# Reading the surface of the toxin Doc with a nanobody

The surface that this nanobody covers on the bacterial toxin Doc is mostly helical, with greasy patches bordered by polar and charged side chains. None of the binders here has been made or tested, so all structures and effects on binding are predictions.

The target sequence: MTIYITETQAIFINETLIDMYSPNEQRGVKDTGLLQSAIYRPQQTVAQEDAYPTIFHKATALFESLAKNHAFYNANKRTALACLEMFLLYNEYELKMSEQESSDFTVNVVEQRLSFEEILKIIKENSSQLPSN

The starting nanobody: EVQLVESGGGLVQAGGSLRLSCAASGFTLRLYTATWYRQAPGKEREWVAAILFGRTPAYADSVKGRFTISRDNSKNTVYLQMNSLKPEDTAVYYCNVFRISPDGIRLNYWGQGTQVTVSS

Residues are numbered sequentially along each chain, without an antibody numbering scheme. All mutations are in the nanobody, and each round is built on and compared with the best design so far, the current lead.

## CDR2 beside Doc's Glu85 and Met20

What does Gly54Ser do in CDR2? Predicted affinity is much higher. Glycine only grazes Doc's Glu85, whereas serine hydrogen-bonds to it, with both backbone and side-chain bonding involved. A small hydroxyl group is a natural partner for an acidic residue, and Ser54 joins the current lead.

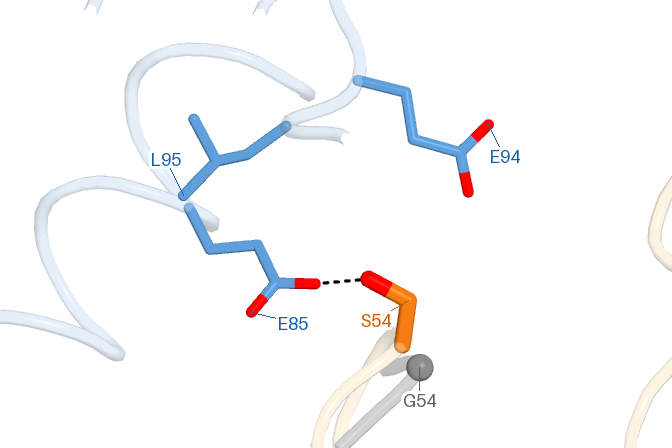
Gly54Ser beside Doc's Glu85, Glu94 and Leu95, with the old side chain in gray, the new one in orange and target residues in blue. In every panel, a dashed line is a polar contact in that particular model; the text goes by what most predictions agree on, which may be fewer bonds.

How does Ala58Ile fare further along the loop? It ranks worse. Both residues rest against Doc's Met20 and Tyr21, but with isoleucine the binder's Ala50, Thr56 and Phe98 lose contacts, despite gains in CDR1. The branched side chain may wedge the surfaces apart, and alanine stays.

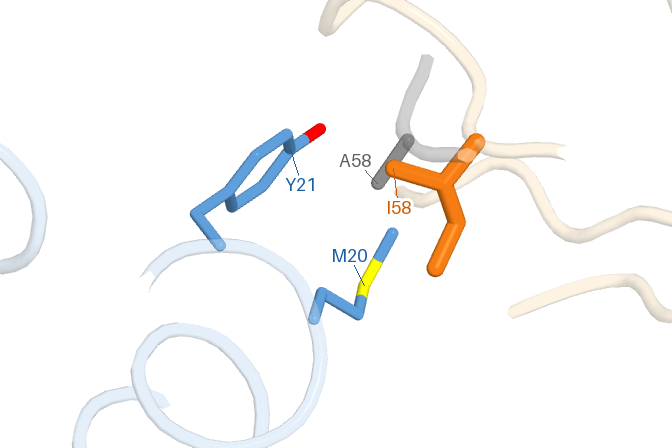
Ala58Ile next to Doc's Met20 and Tyr21.

## Across Doc's helical face

What happens when Arg30Tyr, Ser54Gly and Ile100Val come together? The design ranks far worse and is dropped. The complex cannot be modelled reliably, so the new contacts are unknown. Undoing the serine's bonds to Doc's Glu85 is a plausible cost, but Arg30 and Ile100 also touched the target, and either change could contribute.

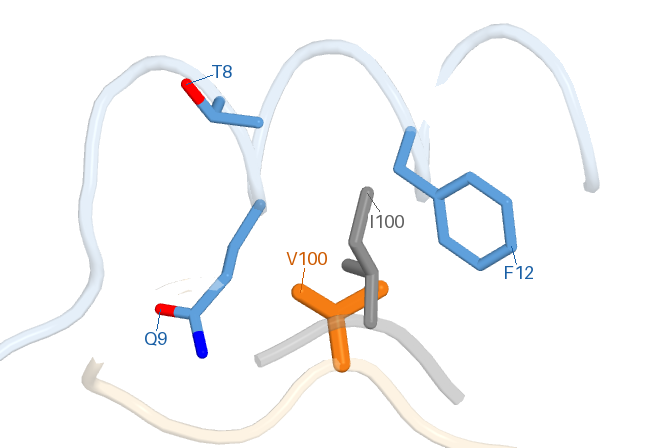
Ile100Val near Doc's Thr8, Gln9 and Phe12.

What about Leu52Met with Phe53Gly? The pair is predicted to impair binding severely, leaving the current lead unchanged. Methionine keeps Doc's Leu17 and reaches Thr16, but gives up Ile13 and Met20. Glycine removes a ring that lay across Doc's Ile13, Glu85, Met86 and Leu89. Lost hydrophobic coverage probably matters, though neither mutation is tried alone.

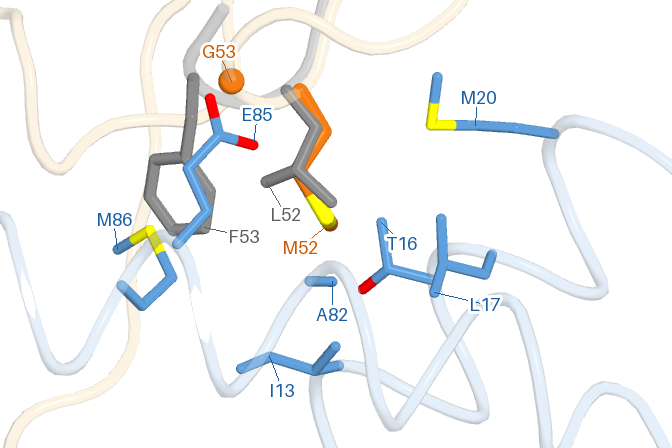
Leu52Met and Phe53Gly with Doc's Ile13, Thr16, Leu17, Met20, Ala82, Glu85 and Met86.

How does CDR3 respond to Gly104Gln? The mutation is computed to be strongly unfavorable and is discarded. Glutamine hydrogen-bonds to Doc's Thr8, which glycine hardly reached. However, the binder's Pro102 shifts toward Doc's Tyr90, losing its backbone bond to Thr6 and its contact with Gln9. The loop may need glycine to turn comfortably.

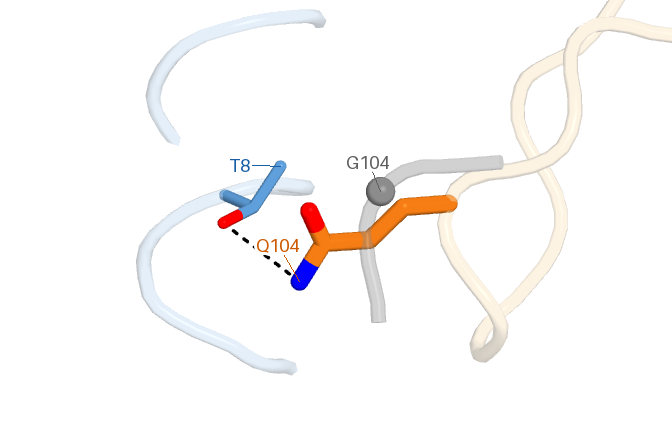
Gly104Gln beside Doc's Thr8.

## CDR2 and CDR3 along the helices

What comes of combining Pro57Leu and Ile100Leu? The result ranks better and becomes the current lead. Leu57 reaches Doc's Met20, where proline only brushed Tyr21. Leu100 keeps the contacts with Doc's Gln9 and Phe12, including the backbone bond to Gln9, and adds Thr8. Broader nonpolar contact may explain the gain, but other contacts shift too, and neither leucine can claim it alone.

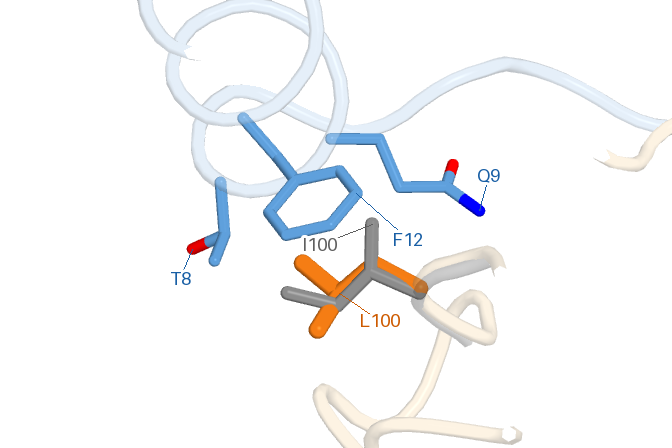
Ile100Leu against Doc's Thr8, Gln9 and Phe12.

How do Phe53Gly, Thr56Leu and Leu57Lys work as a set? Predicted affinity is higher, and all three are carried forward. Position 53 again loses its broad contacts, but Leu56 now settles against Doc's Leu17, Arg78 and Ala82, which threonine did not engage. Lys57 forms a salt bridge with Doc's Glu99 and a backbone hydrogen bond to Tyr21. These additions may compensate for the missing ring, so the effect of Gly53 seems to depend on its neighbors.

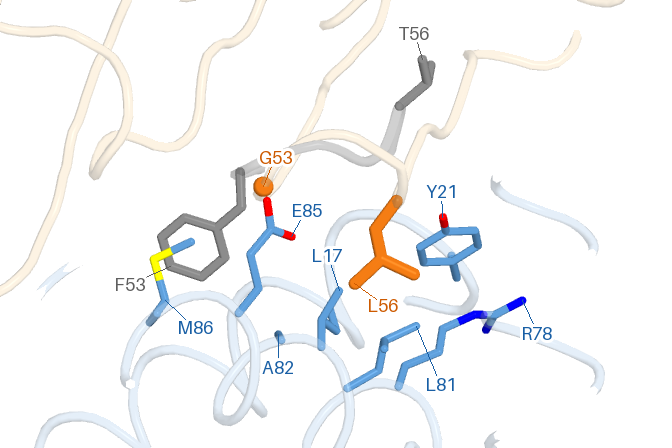
Phe53Gly and Thr56Leu with Doc's Leu17, Tyr21, Arg78, Leu81, Ala82, Glu85 and Met86.

What is the effect of Ala50Pro? It is predicted to be harmful, so alanine remains. Both residues touch Doc's Met20, but the binder's Ala58 loses Tyr21. Proline restricts the backbone and lacks an amide hydrogen, which could distort the base of CDR2.

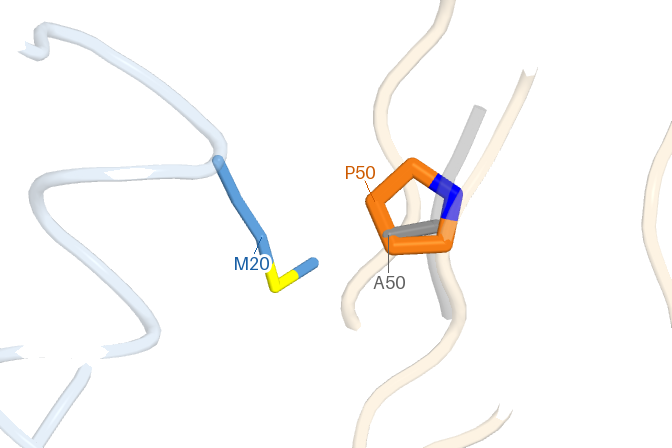
Ala50Pro beside Doc's Met20.

Where do Ser54Ile, Leu100Val and Arg106His take the design? It ranks far worse and is set aside. Isoleucine keeps the backbone bond to Doc's Glu85 and touches Glu94, but has no hydroxyl to offer. The shorter Val100 loses Doc's Thr8, while His106 meets Phe12 as arginine did. The missing hydroxyl fits the earlier Gly54Ser result, although the causes cannot be separated.

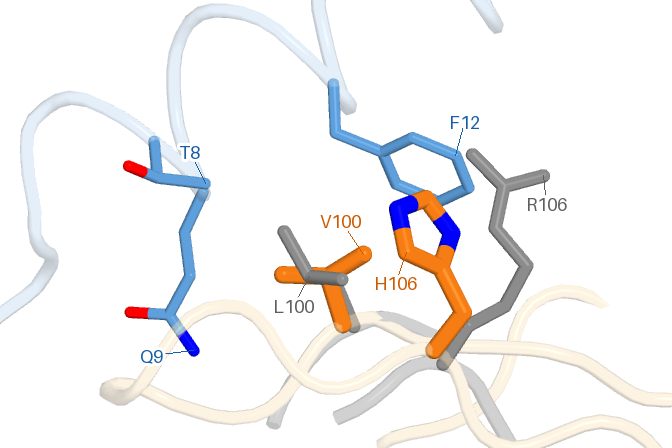
Leu100Val and Arg106His near Doc's Thr8, Gln9 and Phe12.

And Arg30Leu, Leu56Ser and Leu100Phe? Together they are computed to be highly unfavorable, and none is kept. No dependable binding arrangement emerges. Serine may be too small and polar for the patch at Doc's Leu17 and Ala82, or phenylalanine too bulky beside Phe12, but these remain guesses.

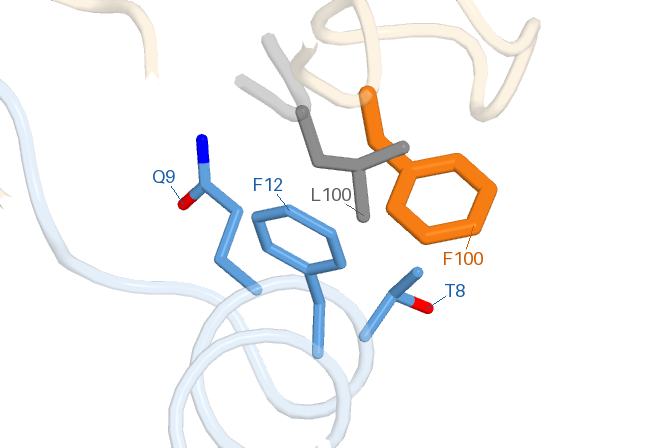
Leu100Phe near Doc's Thr8, Gln9 and Phe12.

## CDR1 at Doc's Leu89 and Tyr90

What does Leu31Phe change? It is predicted to be harmless, with no clear gain, so leucine stays. The ring covers Doc's Leu89 and Tyr90 just as leucine does, while the binder's Arg30 slips off Leu89. Either hydrophobic side chain appears adequate.

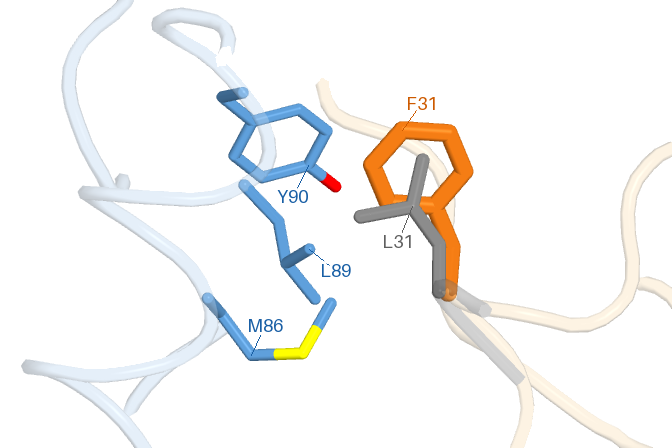
Leu31Phe with Doc's Met86, Leu89 and Tyr90.

How about Leu31Trp alongside Pro102Tyr? Predicted affinity is lower, and the current lead holds. Tryptophan trades Doc's Leu89 for Met86, and Tyr102 trades Doc's Gln9 and Tyr90 for Thr6. The binder's Arg99 also loses its hydrogen bond to Tyr90. Either large ring could be disturbing this corner.

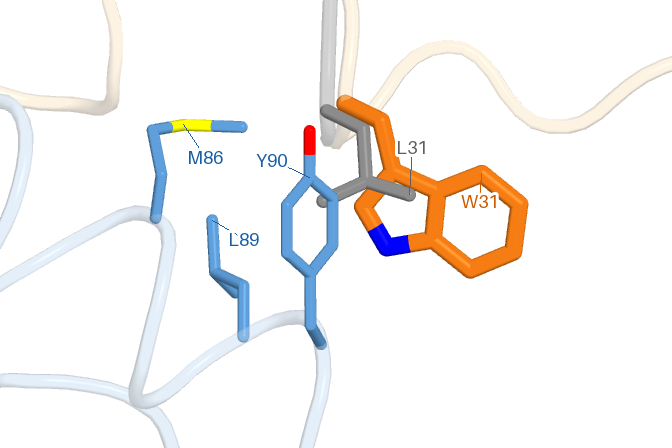
Leu31Trp with Doc's Met86, Leu89 and Tyr90.

What if Leu31Phe is paired with Arg30Ile? The design ranks about the same and is not adopted. Isoleucine retains Doc's Leu89 but loses Leu130, and Phe31 again sits against Leu89 and Tyr90. Since Leu31Phe alone changes little, the charge at position 30 looks dispensable here.

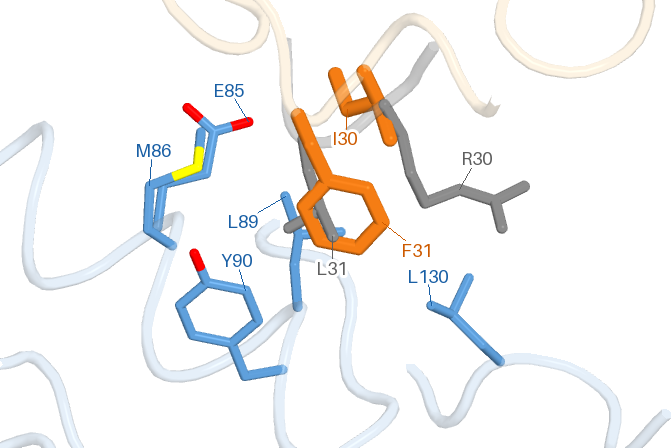
Leu31Phe and Arg30Ile with Doc's Glu85, Met86, Leu89, Tyr90 and Leu130.

## CDR2 between Doc's Tyr21 and Glu85

What follows from Arg55Leu and Ala58Ser? Predicted affinity is essentially unchanged, and neither is kept. Leucine still touches Doc's Glu85 but forfeits arginine's salt bridge to it and hydrogen bonds to the backbone of Leu95 and Met97. The binder's Ser54 also loses a bond to Glu85, while Ser58 gains one to the backbone of Doc's Met20. The contacts do not readily explain why such losses cost so little.

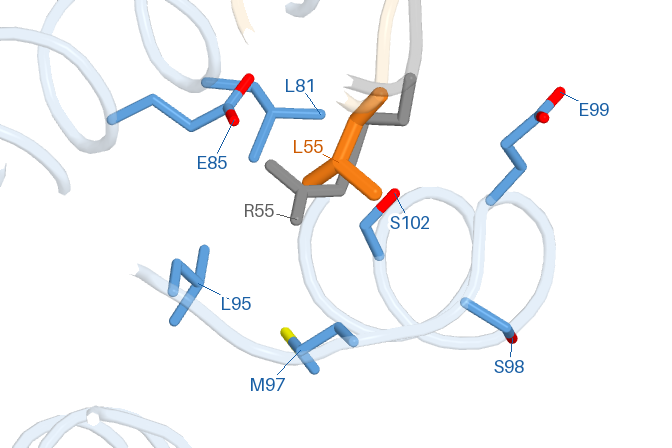
Arg55Leu among Doc's Leu81, Glu85, Leu95, Met97, Ser98, Glu99 and Ser102.

What do Leu56Phe and Arg106Tyr bring? They are computed to be roughly neutral, so the current lead stands. Phe56 keeps leucine's partners and adds Doc's Tyr21 and Leu81, while Tyr106 takes arginine's place against Phe12. The binder's Arg30 and Leu52 lose contacts, perhaps offsetting the wider coverage.

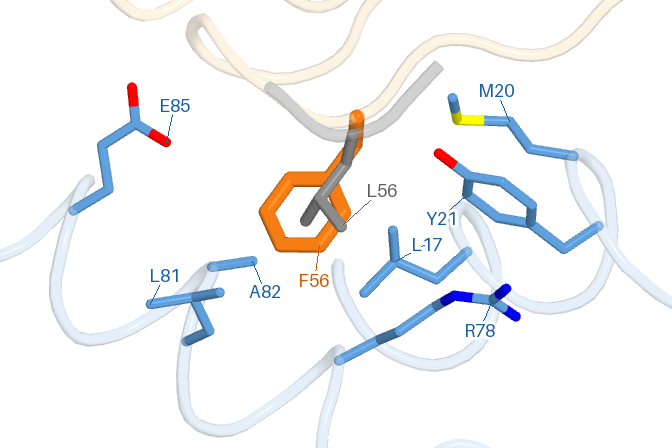
Leu56Phe among Doc's Leu17, Met20, Tyr21, Arg78, Leu81, Ala82 and Glu85.

How does Ala58Val compare? It ranks worse and is left out. Valine touches Doc's Met20 and Tyr21 as alanine does, and no lost contact explains the drop. With isoleucine also unfavorable and serine tolerated in a pair, the site seems to prefer small, unbranched residues.

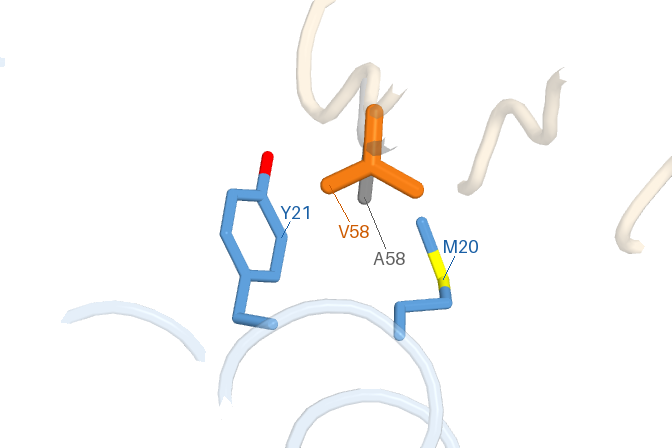
Ala58Val next to Doc's Met20 and Tyr21.

## What Doc wants from a binder

The best design comes from round seven and ranks far better than the start, with a confidently modelled interface. Relative to the start, it carries Phe53Gly, Gly54Ser, Thr56Leu, Pro57Lys and Ile100Leu.

Its sequence: EVQLVESGGGLVQAGGSLRLSCAASGFTLRLYTATWYRQAPGKEREWVAAILGSRLKAYADSVKGRFTISRDNSKNTVYLQMNSLKPEDTAVYYCNVFRLSPDGIRLNYWGQGTQVTVSS

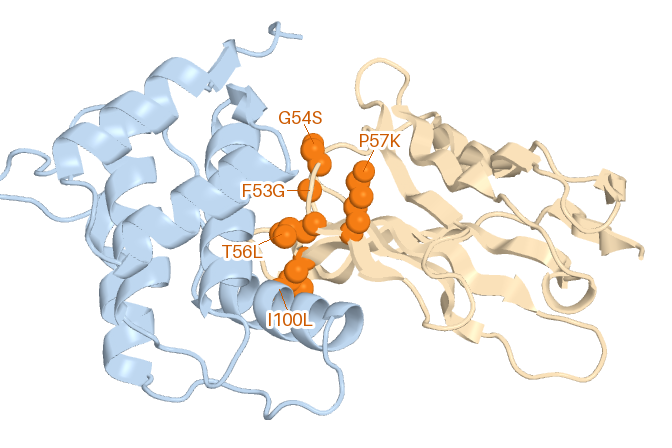
The final complex, with Doc in pale blue, the nanobody in pale orange and side chains that differ from the start as orange spheres.

The predictions favor a CDR2 that combines polar anchors with hydrophobic coverage. Serine at binder position 54, facing Doc's Glu85, is the only gain traced to a single mutation. The favored loop also has leucine at 52, leucine or phenylalanine at 56 over Doc's Leu17 and Ala82, and lysine at 57 opposite Glu99. Arg55 is well connected but appears replaceable.

Elsewhere, the models favor leucine at 100 against Doc's Thr8, Gln9 and Phe12, and accept leucine or phenylalanine at 31 against Leu89 and Tyr90. They disfavor branched side chains at 58, proline at 50 and glutamine in place of Gly104. Removing the ring at 53 is supported only alongside Leu56 and Lys57.